# Nanobody mutants against a cupin domain-containing protein

The target was a cupin domain-containing protein from Pseudomonadota.

Target sequence: MHRVFSVGDQPWRNLRDLPGARGYEYKTISDESYTTAFNSELVRLQPGDHSVPHIEPWNHLLYFLSGSGEVTVEDRSWAVAEGTVCLVKAGERHSLRNPGPGDMVVFVVYDPPRLRDL

Starting nanobody, numbered sequentially along the chain: QVKLQESGGGLVQPGGSLRLSCASSVPVSSLAITGWYRQAPGKQRELVAGIYKRGRTFYADSVKGRFTISRDDAKNTVFLQMNSLTTEDTAVYYCNAYLQEGIDYTPYWGQGTQVTVSS

Predicted starting complex, target first:
Amino acid sequence: MHRVFSVGDQPWRNLRDLPGARGYEYKTISDESYTTAFNSELVRLQPGDHSVPHIEPWNHLLYFLSGSGEVTVEDRSWAVAEGTVCLVKAGERHSLRNPGPGDMVVFVVYDPPRLRDL
Amino acid sequence: QVKLQESGGGLVQPGGSLRLSCASSVPVSSLAITGWYRQAPGKQRELVAGIYKRGRTFYADSVKGRFTISRDDAKNTVFLQMNSLTTEDTAVYYCNAYLQEGIDYTPYWGQGTQVTVSS
């Protein structure tokens, strides 16, 4: 486990190969070397990036670090900006979009842990 | 369509053990996540344990060290070994699985099996 590190030195990984998402990028923040209860990531959406409405098996805590856009959970949508928190339960249909003009960066906690290389 | 059928529930004394089984109508190795949730009366359904397609497992803090999830790919079955049971473990236990297509995951649920821990 690396105890203290800078995320700025880590490369972004791209999710564009998955149907239903445009342009999503992520960096791992914490994984099982820290705890097996959850993992955490940074997620980046560039201007125009979005996901289609989808269901996932993880609870998501989304803390918006920068940028602005829109989150939809089930049948409701909210504007989001720096400092906004969105809580999505496992099984809830949701989507996220960044109409721009800047990058949207979100700190995400997944419970149970999300494994990107399933 | 994935069908899941639980078995192995019942009445057990505190400190006892019980093994739940979940039979799947499709290969368990083809499911992104398979696992167990439970729901006690008046409470929300909560995660108990899960196993990923590639075999990594995860557990709720309340059961860690007492419960073990495993699977037998030849039998298309997932197991939950429950040891050191307490009355707090009394609930309906549901088998659950997710089939992945792109970023979307389709959930499937079994009918549930009652576990009662009582002296």

All structures here were predicted, and all binding outcomes were computed from them rather than measured.

## Mutant 1: R56K and Y105F

In the binder's CDR2, Arg56 formed a salt bridge with target Glu32 and lay against Leu115. In CDR3, Tyr105 made a backbone-to-backbone hydrogen bond with target Ile55 and rested on Glu56, Pro57 and Trp58. Given R56K and Y105F, the model expected improved binding, and the pair became the running best.

Lys56 kept the salt bridge and the Leu115 contact. Phe105 kept all of tyrosine's contacts and added target Leu118, suggesting that the ring mattered more than the hydroxyl. Neither mutation could be credited alone.

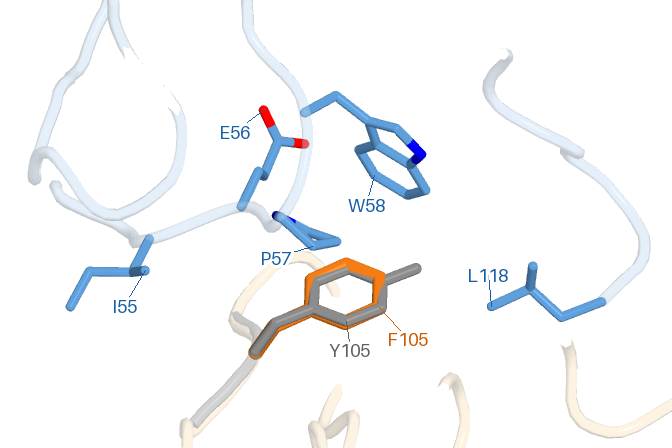
Y105F beside target Ile55, Glu56, Pro57, Trp58 and Leu118, with the old side chain gray, the new one orange and target residues blue. Throughout, dashed lines are the polar contacts of just the one model drawn; a bond that most other predictions lack is treated as absent in the text.

## Mutant 2: D104H

CDR3 Asp104 touched target His54 and hydrogen-bonded to the backbone of Ile55. The D104H variant's predicted binding was stronger than that of the running best, and it was carried forward.

His104 preserved both interactions and also packed against Ile55. Its ring probably offered more surface to this loop while still supplying a hydrogen-bonding group.

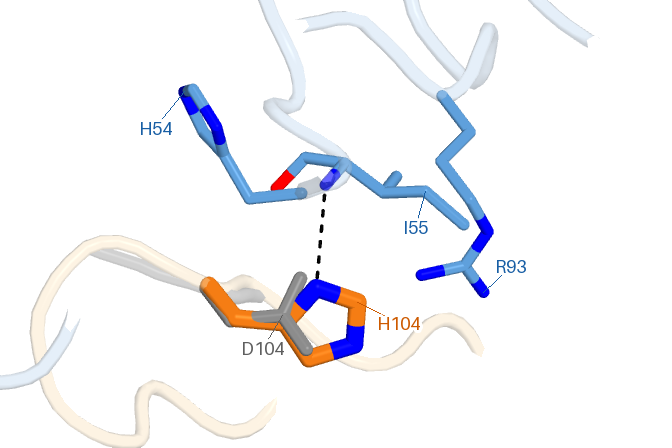
D104H near target His54, Ile55 and Arg93.

## Mutant 3: F105L

Binder Phe105 bonded to the backbone of target Ile55 and covered Glu56, Pro57, Trp58 and Leu118. Computationally, the binder carrying F105L bound very unfavorably compared with the running best.

No reliable bound structure emerged. Leucine is also hydrophobic, so the site seemed to need something more specific, perhaps a flat aromatic face against proline and tryptophan.

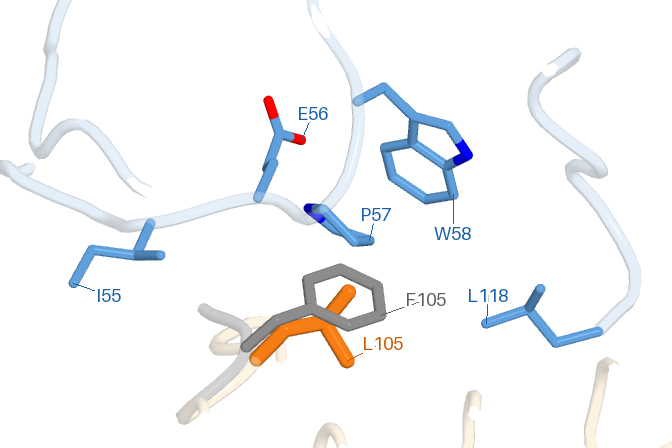
F105L laid onto the earlier design's pose, with target Ile55, Glu56, Pro57, Trp58 and Leu118.

## Mutant 4: Y52V

CDR2 Tyr52 hydrogen-bonded to target Trp58 and the Pro113 backbone, and leaned on Leu115 and Leu118. Owing to Y52V, the modelled complex weakened sharply.

Val52 still touched both leucines, but a short nonpolar side chain could not replace the hydrogen bonds, whose loss was the likely cost.

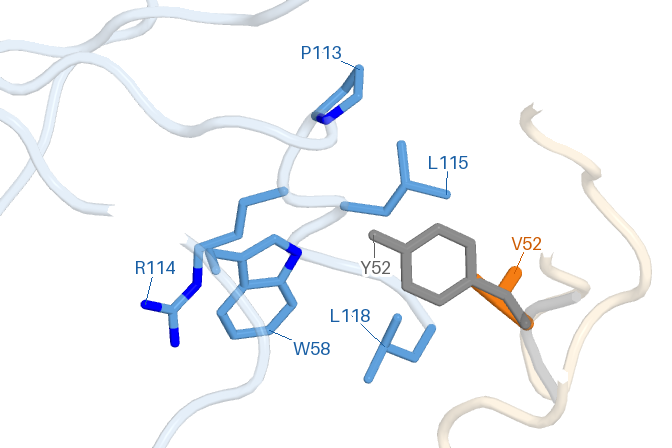
Y52V among target Trp58, Pro113, Leu115 and Leu118.

## Mutant 5: Y52L and R54H

Near the binder's hydrogen-bonding Tyr52, Arg54 bonded to the backbone of target Asp117 and touched Leu118. Relative to the running best, Y52L with R54H seemed to strongly disfavor complex formation in the prediction.

The binder could not be placed with confidence. Leucine, like valine, lacks a hydrogen-bonding side chain, which may have been enough, although R54H could have contributed.

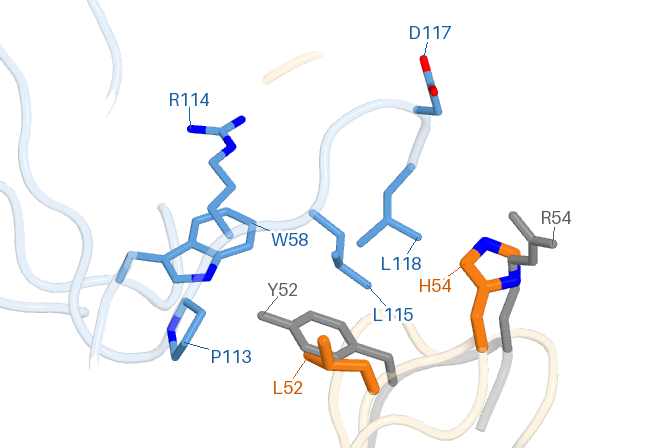
Y52L and R54H with target Trp58, Pro113, Leu115, Asp117 and Leu118.

## Mutant 6: F58R and F105N

CDR2 Phe58 sat on target Pro112, and binder Phe105 on the loop around target Pro57. In this model, F58R and F105N appeared to leave the binder much worse at binding.

The bound arrangement was uncertain. Two aromatic rings that had faced prolines became polar groups together, so either change could have been responsible.

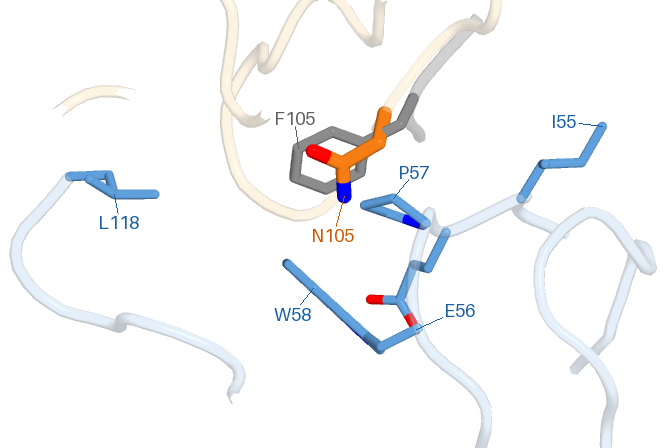
F105N with target Ile55, Glu56, Pro57, Trp58 and Leu118.

## Mutant 7: A32K and K56R

CDR1 Ala32 only grazed target Leu118, while binder Lys56 paired with target Glu32 and touched Leu115. Given A32K and K56R, the model expected diminished binding.

Arg56 kept both of lysine's interactions. Binder Lys32 settled against target Leu118, and Phe105 lost its own contact there. The longer side chain may have competed for that leucine, but the return to arginine could not be ruled out as the cause.

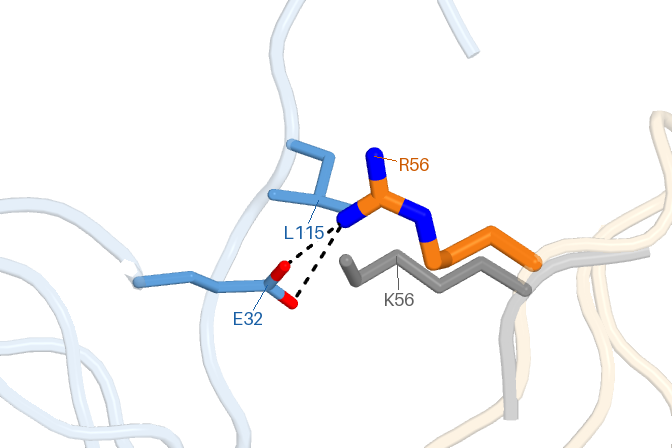
K56R with target Glu32 and Leu115.

## Mutant 8: A32I and F105W

Binder Ala32 lay at the edge of target Leu118, which binder Phe105 also touched along with Glu56, Pro57 and Trp58. The variant with A32I and F105W was predicted to bind far more weakly than the running best.

Ile32 still made little contact. Trp105 kept the backbone bond and reached target Pro19, but left Trp58 and Leu118. Binder Ile103 gained target Val52 while losing Gly20 and its backbone bond to Pro19, and framework Leu47 lost target Pro112. The larger ring may have shifted the binder's seating.

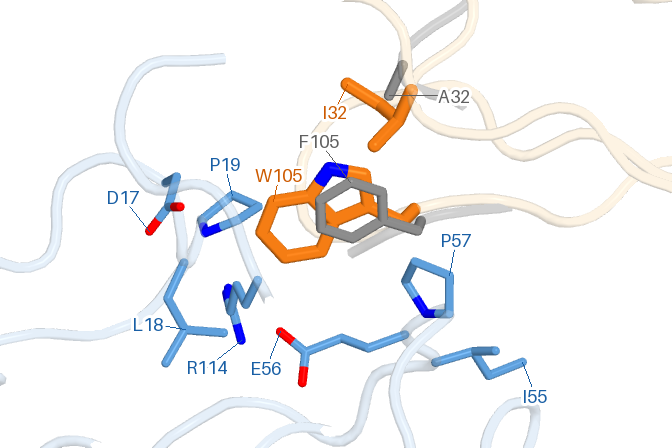
F105W and A32I with target Leu18, Pro19, Ile55, Glu56 and Pro57.

## Mutant 9: R54G and F105V

Binder Arg54 held target Asp117 and Leu118, and Phe105 covered the target's Glu56 to Trp58 stretch. Computationally, the binder carrying R54G and F105V fared far worse than the running best at binding.

There was no dependable pose to inspect. Losing the ring at 105 was a plausible cause, as with leucine, though glycine also removed the arginine side chain.

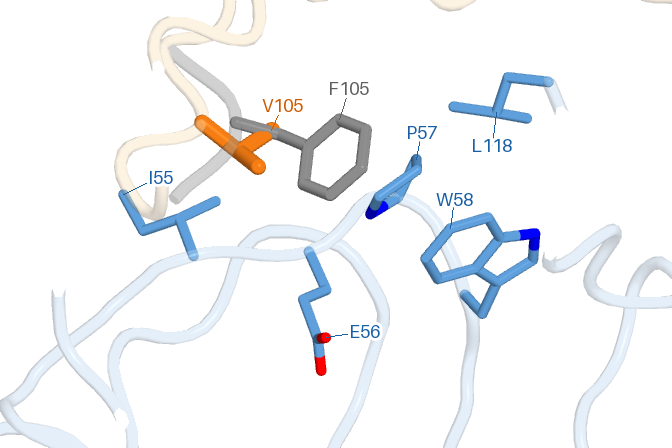
F105V laid onto the earlier design's pose, with target Ile55, Glu56, Pro57, Trp58 and Leu118.

## Mutant 10: K53H and F105W

CDR2 Lys53 had no consistent target contact, whereas binder Phe105 lay on the target's Pro57 loop and Leu118. With K53H and F105W, the predicted complex weakened greatly.

His53 made no lasting contact either. Trp105 held the loop but not Leu118, and binder Lys56 gained packing on target Glu32. Neighboring His104, however, lost both its hydrogen bond and its packing with target Ile55. Both tryptophan mutants had disturbed an adjacent part of CDR3, suggesting that the ring was too large.

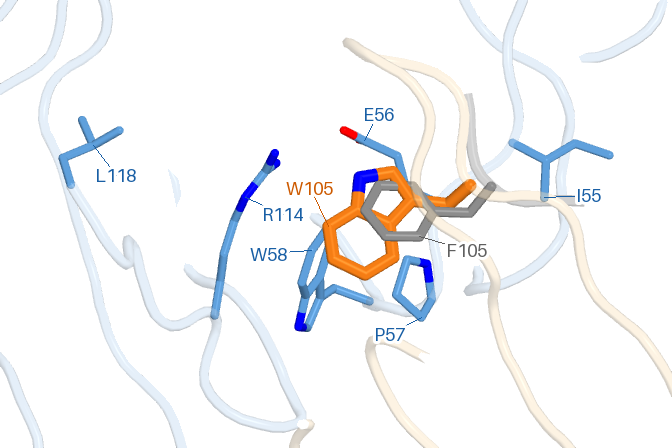
F105W with target Ile55, Glu56, Pro57, Trp58 and Leu118.

## Mutant 11: R54P and F105I

Binder Arg54 bonded to the target's Asp117 backbone, and Phe105 to its Ile55 backbone. Relative to the running best, R54P with F105I was predicted to heavily disfavor complex formation.

The model settled on no clear binding mode. Isoleucine lacks a flat ring, and proline might have distorted CDR2, but the effects were inseparable.

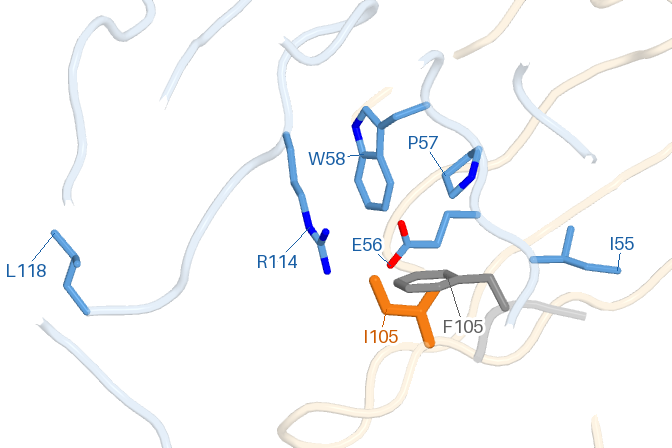
F105I with target Ile55, Glu56, Pro57, Trp58 and Leu118.

## Mutant 12: F105Q

The ring of binder Phe105 met target Glu56, Pro57, Trp58 and Leu118. In this model, F105Q appeared to leave the binder far poorer at binding.

Its placement was again unreliable. A flexible polar side chain, like leucine's nonpolar one, apparently could not stand in for the aromatic face.

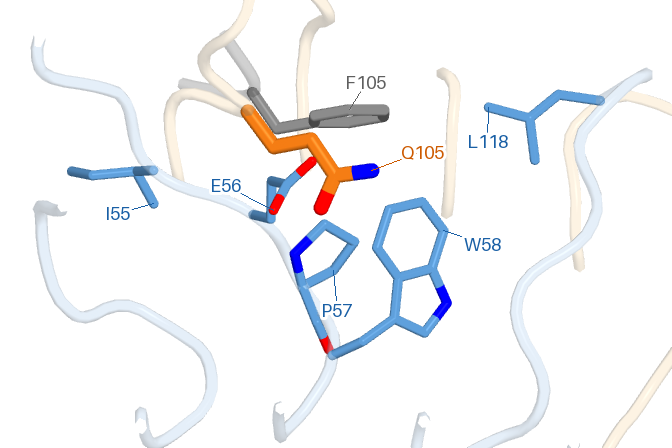
F105Q laid onto the earlier design's pose, with target Ile55, Glu56, Pro57, Trp58 and Leu118.

## Mutant 13: R54T and Y98W

Binder Arg54 engaged target Asp117 and Leu118, while CDR3 Tyr98 touched only target Pro57. Given R54T and Y98W, the model expected improved binding, and this became the running best.

Trp98 spread across target Ile55, Glu56 and Pro57. Thr54 gave up arginine's contacts for target Leu115, whose backbone gained a hydrogen bond from binder Tyr52, while Phe105 let go of Leu118. Broader loop coverage and a closer fit at Leu115 were both plausible reasons, and neither mutation was tested alone.

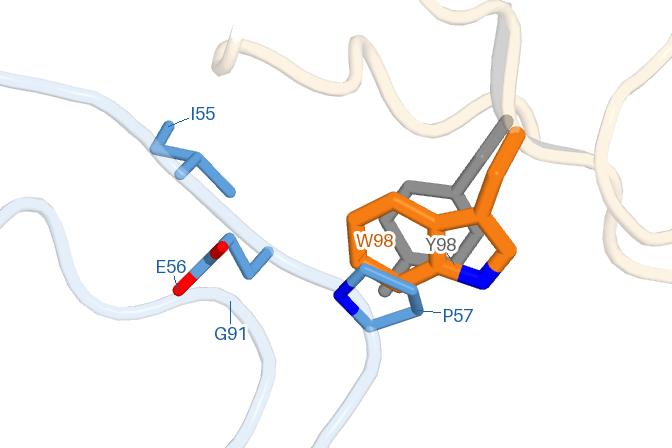
Y98W with target Ile55, Glu56, Pro57 and Gly91.

## Mutant 14: T54N and G102L

Binder Thr54 rested on target Leu115, and CDR3 Gly102 brushed target Leu18 and Pro19. Predicted binding of the variant with T54N and G102L was much weaker than that of the running best.

Asn54 touched target Leu118 instead, and Leu102 only skimmed Leu18. Binder Tyr52 lost its packing on target Trp58 and its bond to Leu115, and Ile103 lost its backbone bond to Pro19. Glycine may have allowed the CDR3 shape needed for that last bond, though both loops were affected.

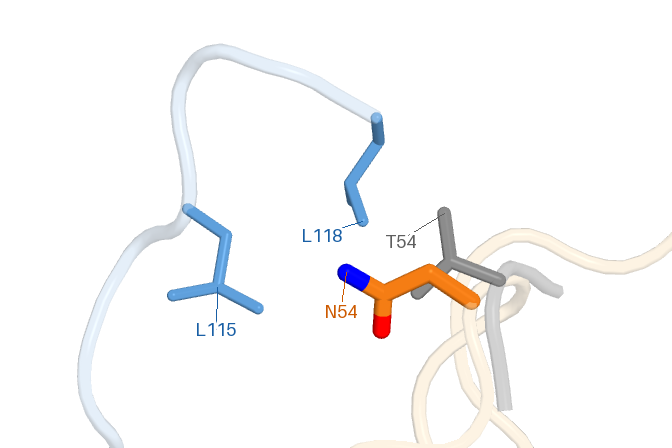
T54N with target Leu115 and Leu118.

## Mutant 15: Y52F and T54W

Binder Tyr52 now hydrogen-bonded to target Trp58 and the backbones of Pro113 and Leu115, with Thr54 also against Leu115. Computationally, the binder carrying Y52F and T54W bound much less favorably than the running best.

No trustworthy pose resulted. The missing hydroxyl, the added bulk or both could have been responsible.

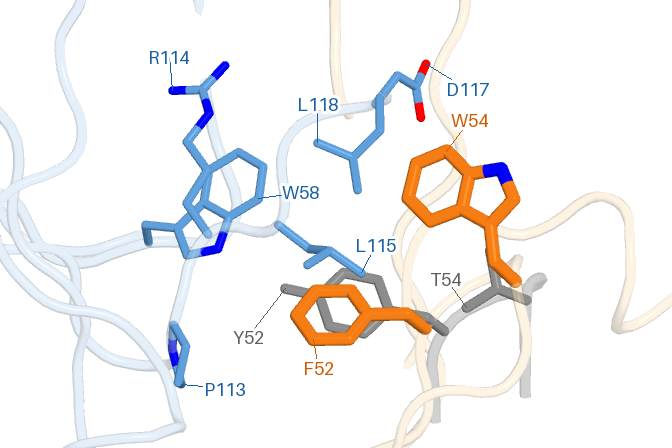
Y52F and T54W with target Trp58, Pro113, Leu115, Asp117 and Leu118.

## Mutant 16: Y52F

Besides its hydrogen bonds, binder Tyr52 packed against target Trp58, Leu115 and Leu118. Owing to Y52F alone, the modelled complex weakened severely.

Phe52 retained only the Leu115 contact, and binder Thr54 lost its hold on that leucine. Since only the hydroxyl had been removed, its hydrogen bonding probably anchored CDR2, consistent with the valine and leucine results.

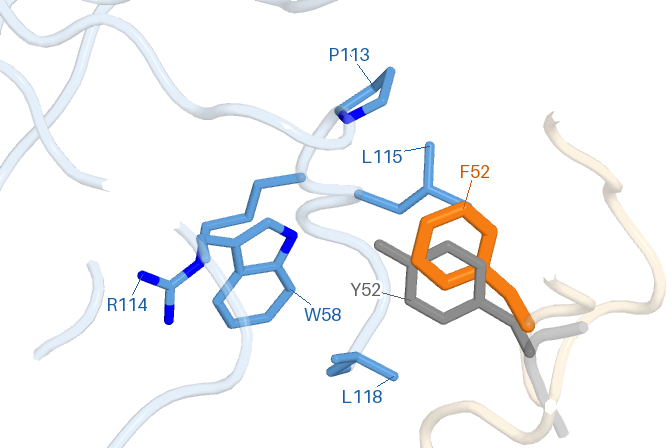
Y52F with target Trp58, Pro113, Leu115 and Leu118.

## Mutant 17: I33V

CDR1 Ile33 touched target Pro57 and Trp58. Relative to the running best, I33V seemed to leave predicted complex formation about unaffected, and it was not carried forward.

Val33 kept Pro57 but not Trp58, and binder Tyr52 lost its bond to the target's Leu115 backbone. Those two interactions appeared dispensable while the tyrosine's other bonds remained.

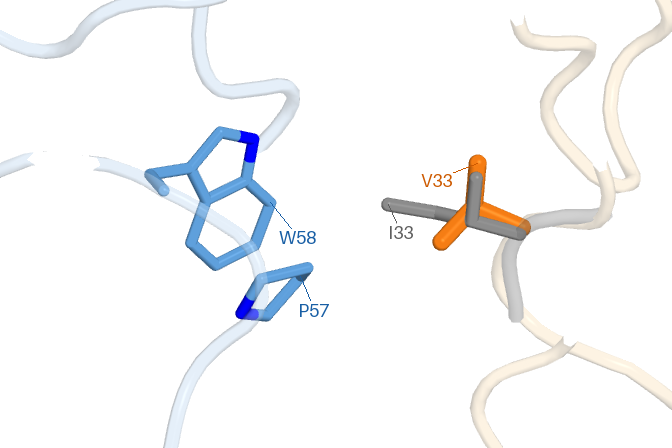
I33V with target Pro57 and Trp58.

## Mutant 18: T54Y and G102W

Binder Thr54 sat against target Leu115, and Gly102 lay just within reach of target Leu18 and Pro19. In this model, T54Y and G102W appeared to leave the binder far worse at binding.

Tyr54 met target Leu118, Trp102 met Pro19, and binder Pro107 gained target Ile55. Yet the losses of mutant 14 recurred: Tyr52's packing on Trp58, its bond to Leu115, and Ile103's bond to Pro19. Larger residues at these positions seemed to displace existing interactions, though their shares were unresolved.

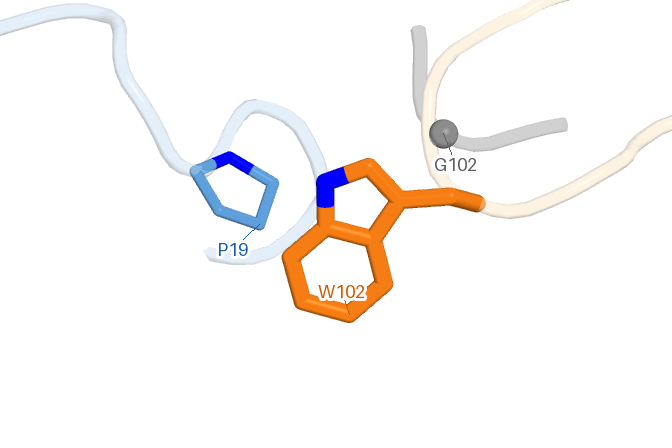
G102W beside target Pro19, with the old binder laid onto the new pose.

## The best design and what the target wants

Mutant 13 was the best overall, carrying R54T, R56K, Y98W, D104H and Y105F. It was predicted to bind far better than the starting nanobody, with a confidently modelled interface.

Final sequence: QVKLQESGGGLVQPGGSLRLSCASSVPVSSLAITGWYRQAPGKQRELVAGIYKTGKTFYADSVKGRFTISRDDAKNTVFLQMNSLTTEDTAVYYCNAWLQEGIHFTPYWGQGTQVTVSS

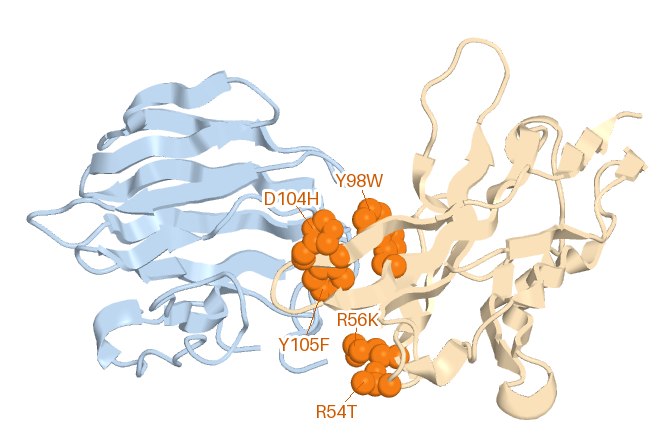
The final complex, with the target pale blue, the binder pale orange and side chains that differ from the start as orange spheres.

The predictions favored ring-shaped side chains along the target's His54 to Trp58 loop: phenylalanine at binder position 105, histidine at 104 and, with less certain credit, tryptophan at 98. In CDR2 they favored tyrosine at 52, with its hydroxyl available to target Trp58 and Pro113. The best design also kept a small threonine at 54 against target Leu115 and a positive charge at 56 facing target Glu32. Isoleucine or valine served at binder position 33.

Binder Ile103 contacted target Leu18 to Ala21, Ser51 and His54, binder Leu47 and Phe58 lay on target Pro112, and binder Lys64 hydrogen-bonded to target Thr36. None was varied alone, so their requirements remained open.

The predictions argued most clearly against removing the hydroxyl at binder position 52 or the aromatic ring at 105. From paired mutations only, they also disfavored tryptophan at 105, large aromatics at 54 and bulky replacements for Gly102.